# Side-chain changes in a minibinder against an FeS cluster biogenesis protein

A phenylalanine on an accessible β-strand, with lysines close by, marked the binding site on the target, an FeS cluster biogenesis domain-containing protein from Bacillaceae. Variants of a 76-residue minibinder were compared against this site, each made from the running best. All structures and effects on binding were computed predictions, and none was measured.

Target sequence: MEMRISEKAVELYKKEMDLVAGDALRLYVRVGGCGSGGFSVGVTKDEPSKKSFIKSKSGIRFFVEEEDFWYLNGMVIDFDEDLNYVTFDNPNLRDVENPNSN

Starting binder sequence: QISGNYPPVEREVSRDLWVIVDDERVYVREVGSTEREEVPAEAFEENGNLVSYFEYDGDDYRVEVYLDGDVEILIN

Here is the predicted structure of the unmutated complex.
Amino acid sequence: MEMRISEKAVELYKKEMDLVAGDALRLYVRVGGCGSGGFSVGVTKDEPSKKSFIKSKSGIRFFVEEEDFWYLNGMVIDFDEDLNYVTFDNPNLRDVENPNSN
Amino acid sequence: QISGNYPPVEREVSRDLWVIVDDERVYVREVGSTEREEVPAEAFEENGNLVSYFEYDGDDYRVEVYLDGDVEILIN
């Protein structure tokens, strides 16, 4: 399991969710993506369980529970300055991220 | 052989446990304890990061320390 989060994305989450040093955020799989039938990343304040992956960056613990590894493994979380929001890209899912090409 | 100069790190794993990696050695400290405990660990450099494997209290840990002090922890 590996995951990348840019500093700019971390700073946005800190602001939007009122995070302080030592806080933990869970990244999890949401069923969503209108028109695509895809999945998306949900984010919530929580604490890691024993079977988890933890990325510690800029004083925040971003974690993924084992049940969500299939989607989050290899995820690149970045910030799009032009659109002013967080982006999610996972090279490991490129073959399955094409929802309307059936 | 470890060639990078990795910073010492201390990171909370859970509400009850901290992991410390310092100079290729691994320690754990339980919350409420005044002492850290060195644990036997296998440490090596992978893709420019310091990777340590150890077992503690029935769980297997992989801790990866980056040169900038970022830390990834996998618990199995």

In the starting model, the binder's seventh strand paired with the target strand through backbone hydrogen bonds from binder V71, I73 and I75 to target S56, I54 and S52, respectively. Binder L74 rested against target F53 and F69, while binder D59, D70 and E72 formed salt bridges with target K50, K57 and K55. Binder R11 and E12, on the first strand, and R15, in the following loop, met target S56, R61 and E47. All changes below refer to binder positions.

## Round 1: V13Y/V71T

In comparison to the starting design, the binder carrying V13Y/V71T showed a predicted loss of affinity. V13 had grazed target P48, I54 and R61, and V71 had paired with target S56, but the variant could not be placed reliably. Tyrosine may have been too bulky, or threonine too polar, for a site previously held by valine.

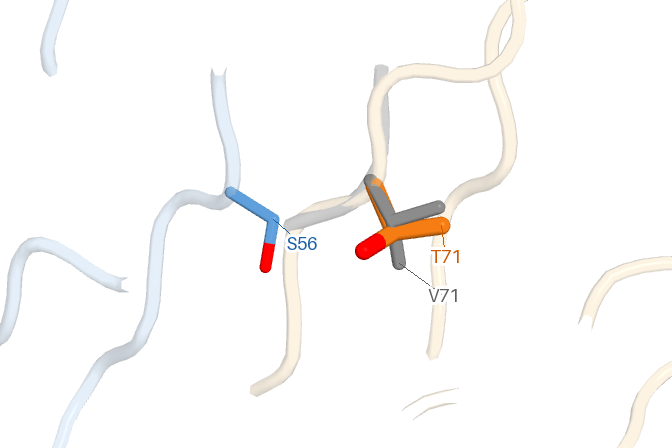
V71T is shown beside target S56, with the old side chain in gray, the new one in orange and the target in blue. These views use one predicted model apiece and draw its polar contacts as dashes; the discussion ignores those that don't recur across predictions.

## Round 2: V71N/I73V

For the V71N/I73V variant, the modelled affinity declined sharply. Both positions had made backbone bonds to the target, at S56 and I54, and no dependable binding mode remained. Side chains can influence such bonds indirectly: asparagine favors strands less than valine does, and valine offers less nonpolar surface than isoleucine. Either could have weakened the pairing.

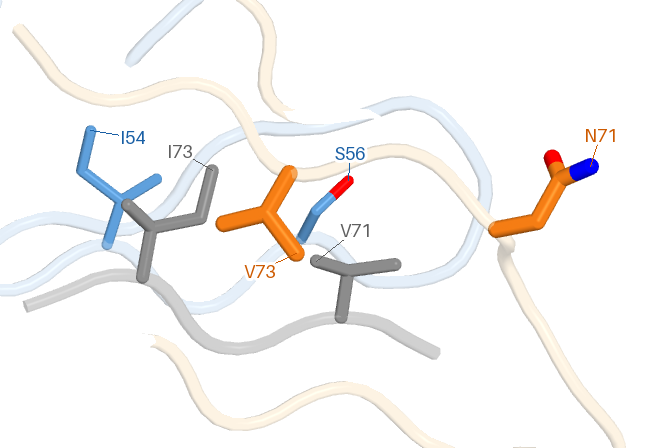
V71N/I73V is overlaid on the earlier design's pose, near target I54 and S56.

## Round 3: L74A/I75M

Against the running best, L74A/I75M was predicted to give a much poorer binder. L74 had lain against target F53 and F69, and the I75 backbone had bonded to target S52; the new contacts were uncertain. Alanine probably could not reach the aromatic rings, while methionine lacks the β-branching that suits isoleucine to a strand.

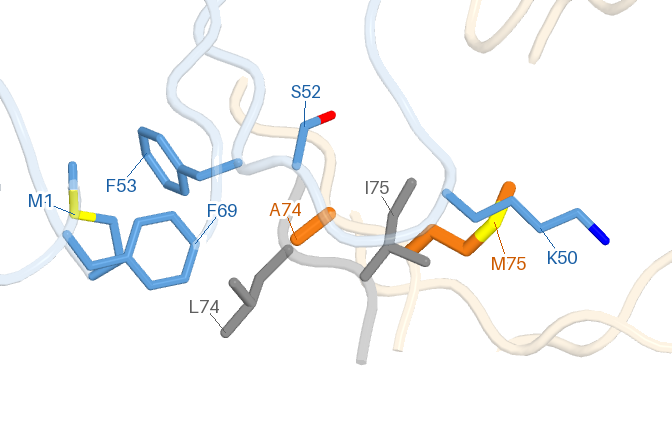
L74A/I75M is shown with target M1, K50, S52, F53 and F69.

## Round 4: E12Q/E72D

Compared with the running best, the binder carrying E12Q/E72D showed a predicted gain in affinity. E12 had leaned on target R61, whereas Q12 only brushed target G22 and R61. The shorter D72 retained the glutamate's contact with target F53 and K55, including the salt bridge to the lysine. These contacts did not explain the gain, and neither change was tested alone. Both were carried forward, in a model where binder D70 now bridged to target K55.

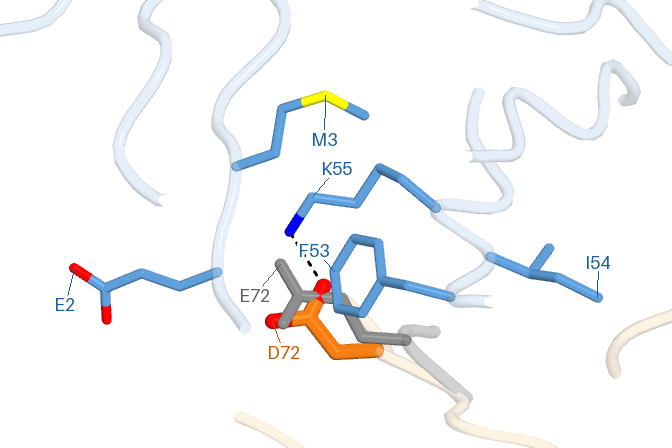
E72D is shown with target E2, M3, F53, I54 and K55.

## Round 5: R15L/D70A

For the R15L/D70A variant, the computed affinity fell steeply. R15 had contacted target E47, and D70 had paired with target K55. The variant had no trustworthy placement, possibly because each change removed a charge complementary to its target neighbor.

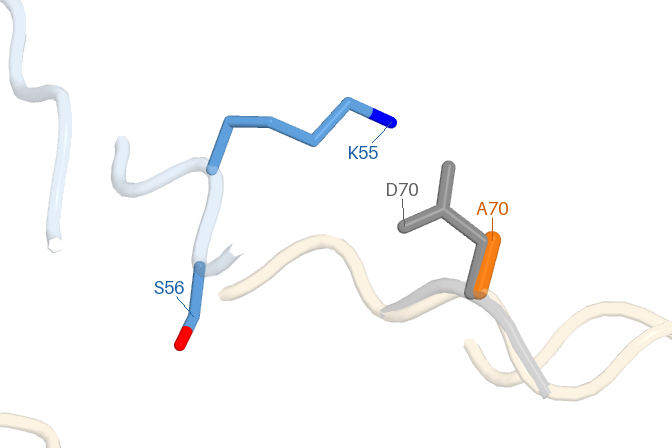
D70A is overlaid on the earlier design's pose, near target K55 and S56.

## Round 6: S14D/I73D

S14D/I73D was predicted to leave a far weaker binder than the running best. S14, on the first strand, had only skimmed target R61, whereas I73 had paired with target I54 at the center of the seventh strand. The new interface was unresolved. Aspartate is charged and a poor strand former, so it plausibly suited position 73 badly.

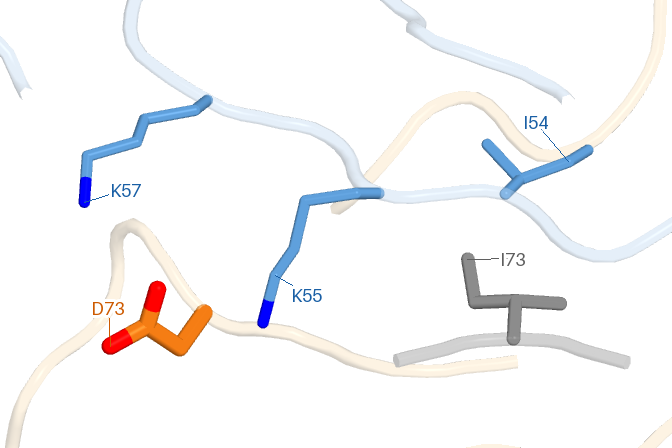
I73D is overlaid on the earlier design's pose, near target I54, K55 and K57.

## Round 7: D70N/L74V

Relative to the running best, the binder carrying D70N/L74V showed a large predicted loss of affinity. D70 had bridged to target K55 and L74 had covered target F53 and F69, but the replacements could not be located with confidence. Asparagine kept the size of aspartate without its charge, and valine shortened the nonpolar reach; both may have contributed.

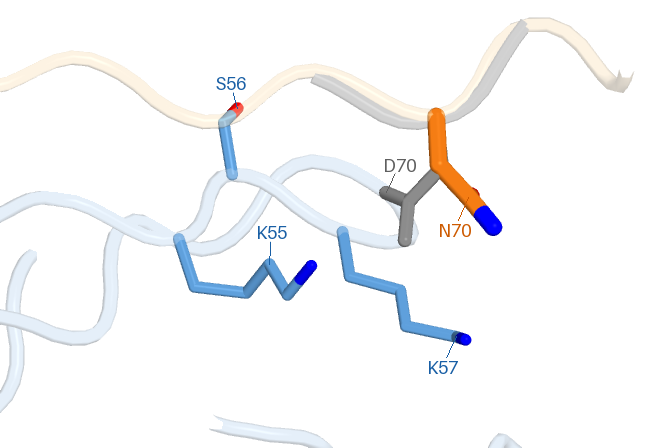
D70N is overlaid on the earlier design's pose, near target K55, S56 and K57.

## Round 8: R15V/D70E

For the R15V/D70E variant, the predicted affinity declined. V15 still touched target E47, and the longer E70 formed salt bridges with target K55 and K57, lying against the latter instead of the former. The added bridge brought no net benefit, perhaps because valine gave up the positive charge beside target E47 or because the more flexible glutamate was costlier to hold in place.

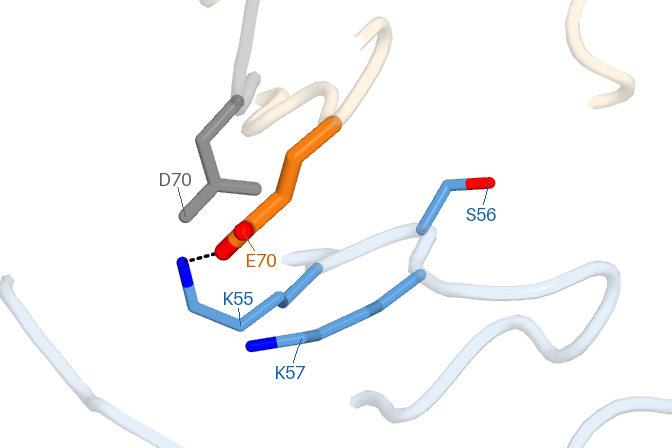
D70E is shown with target K55, S56 and K57.

## Round 9: Y27F/E30Y

Against the running best, Y27F/E30Y was predicted to leave binding essentially unchanged. Both positions lay on the binder's third strand and made no persistent target contact before or after, which probably explained their tolerance. The changes were not kept.

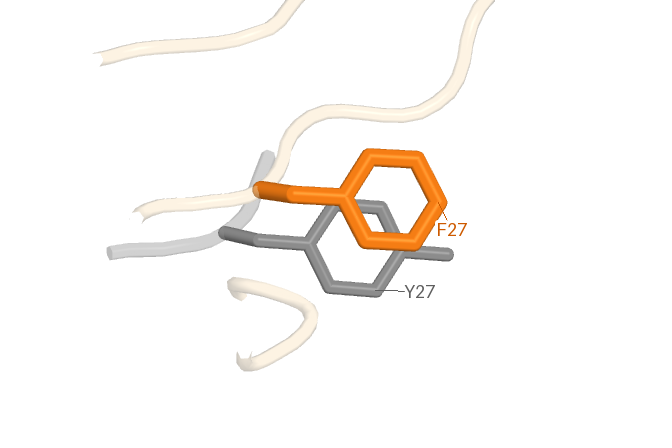
Y27F is shown, with no target residue close enough to be drawn.

## Round 10: R15Y/I73G

In comparison to the running best, the binder carrying R15Y/I73G showed a large loss of modelled affinity. R15 had met target E47 and I73 had paired with target I54, but no reliable complex emerged for the variant. Glycine may have loosened the middle of the pairing strand, while tyrosine removed a positive charge from the loop.

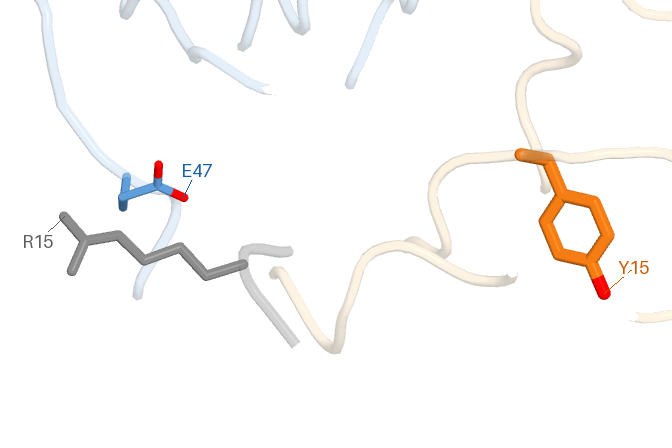
R15Y is overlaid on the earlier design's pose, near target E47.

## Round 11: D72I/I75D

For the D72I/I75D variant, the expected affinity dropped sharply. D72 had engaged target F53 and K55, while I75 had bonded to target S52 and rested on target I54. The variant's placement was uncertain. The swap probably mismatched both sites, taking an acid away from a lysine and putting one beside an isoleucine.

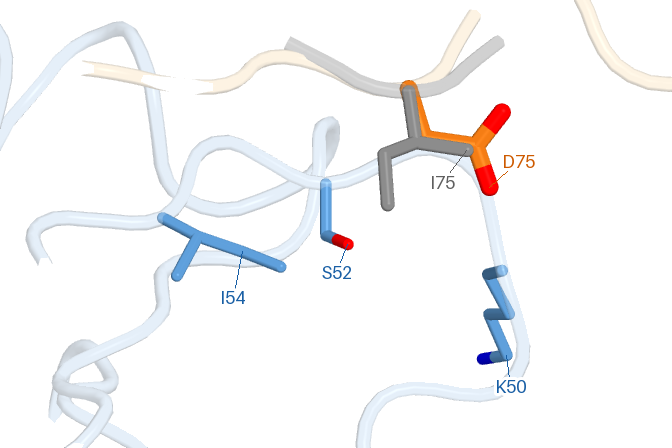
I75D is overlaid on the earlier design's pose, near target K50, S52 and I54.

## Round 12: I73L/I75E

Against the running best, I73L/I75E was predicted to yield a much poorer binder. The isoleucines had paired with target I54 and S52, and that pairing could no longer be modelled with confidence. Both changes removed β-branching, and glutamate also put a charge at a nonpolar contact, so the cost of the conservative leucine alone remained unknown.

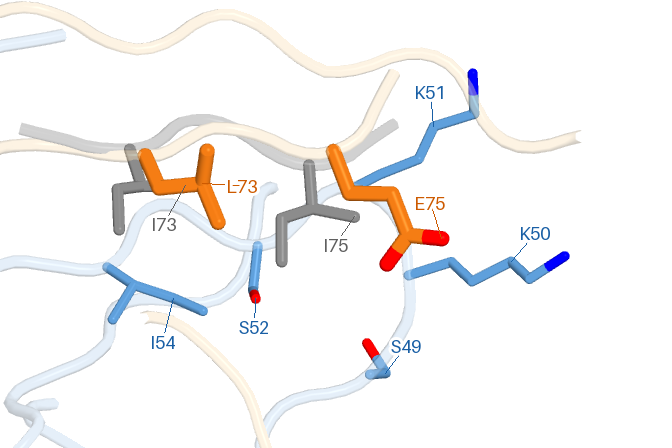
I73L/I75E is shown with target S49, K50, K51, S52 and I54.

## Round 13: R15N/D70Y

Compared with the running best, the binder carrying R15N/D70Y showed a large predicted loss of affinity. Contacts with target E47 and K55 gave way to an ill-defined interface. As in round 5, both charges were removed, and the similar result suggested that polar or aromatic groups were no substitute for them.

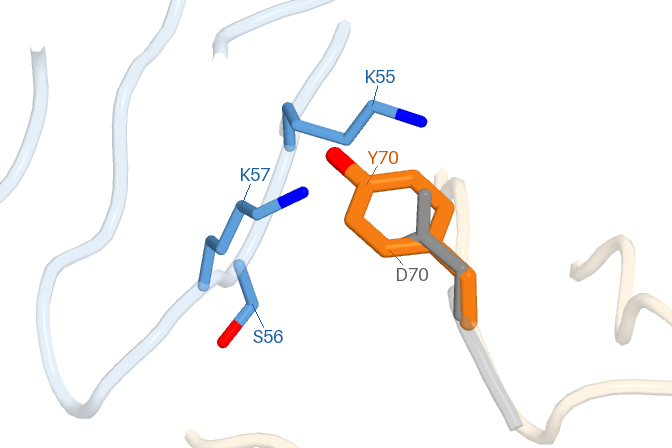
D70Y is overlaid on the earlier design's pose, near target K55, S56 and K57.

## Round 14: S14D/L74N

For the S14D/L74N variant, the computed affinity declined. Position 14 traded a glancing contact with target R61 for one with target K50, and N74 kept target F53 but lost target F69. Binder R15 also left target E47, while binder D70 gave up its salt bridge to target K55 and settled against K57. A polar amide probably suited the aromatic patch less well than leucine. The milder loss than in round 6, which shared S14D, pointed to I73D as the main liability there.

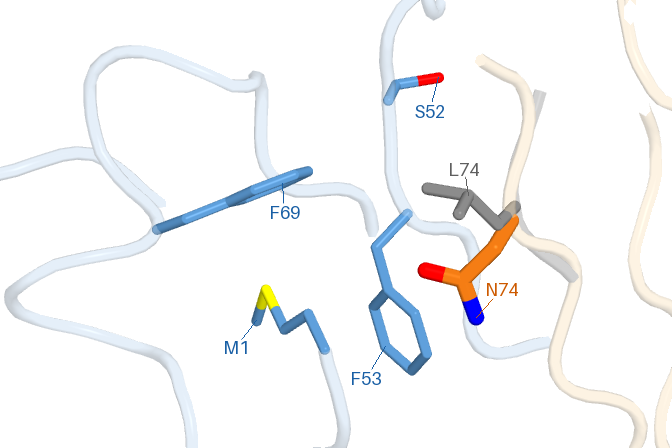
L74N is shown with target M1, S52, F53 and F69.

## Round 15: R11V/D23G

Against the running best, R11V/D23G was predicted to give a far better binder. R11 had rested on target S56, whereas V11 met both S56 and R61. Loop position 23 had no lasting target contact in either form. Elsewhere, binder V13 gained contact with target I54 and binder R15 formed a salt bridge with target D46. Binder D70 lost its bridge to target K55 and lay against K57, and binder L74 left target F53.

Valine may have relieved repulsion near target R61 and let the first strand sit closer, although an effect of glycine on the loop could not be excluded. Both changes were carried forward.

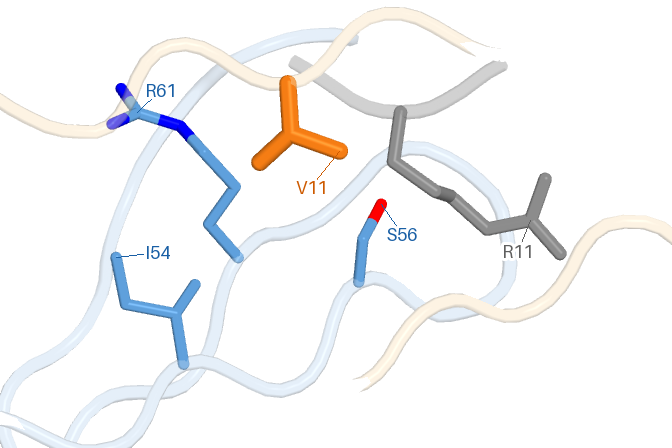
R11V is shown with target I54, S56 and R61.

## Round 16: D72L/I75A

In comparison to the running best, the binder carrying D72L/I75A showed a large predicted loss of affinity. L72 still touched target F53 but could not form the salt bridge to target K55, and A75 kept the backbone bond to target S52. Added contacts from binder D59 to target K50 and binder L74 to target F53 did not compensate. The missing charge, the smaller side chain at 75, or both were the likely cause.

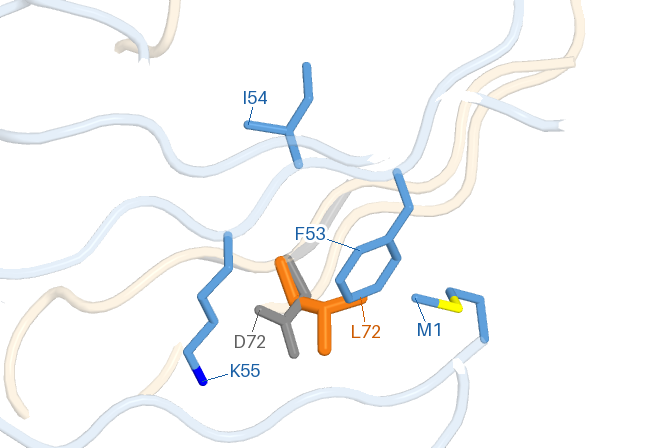
D72L is shown with target M1, F53, I54 and K55.

## Final design: R11V/E12Q/D23G/E72D

The best design combined the changes from rounds 4 and 15. It was predicted to bind far better than the start, with a confidently modelled interface.

Final binder sequence: QISGNYPPVEVQVSRDLWVIVDGERVYVREVGSTEREEVPAEAFEENGNLVSYFEYDGDDYRVEVYLDGDVDILIN

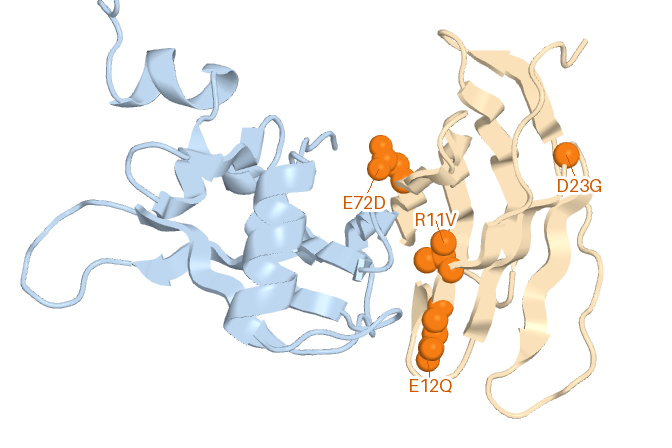
The final complex is shown with the target in pale blue, the binder in pale orange and the side chains that differ from the start as orange spheres.

The predictions favored a binder strand paired with target S56, I54 and S52 through the nonpolar, β-branched V71, I73 and I75. At the alternating positions, they favored aspartates at 70 and 72, facing target K57 and K55, and leucine at 74 against target F69. Alongside this strand, the best model placed V11 against target S56 and R61, the Q12 backbone bonded to target R61, V13 on target I54, and the positive R15 beside target D46 and E47.

The predictions disfavored variants that removed the charges at 15, 70 or 72, shortened L74 or made it polar, or replaced V71, I73 or I75, with large losses whenever either isoleucine was changed. Because changes always came in pairs, these preferences for individual positions remained inferences.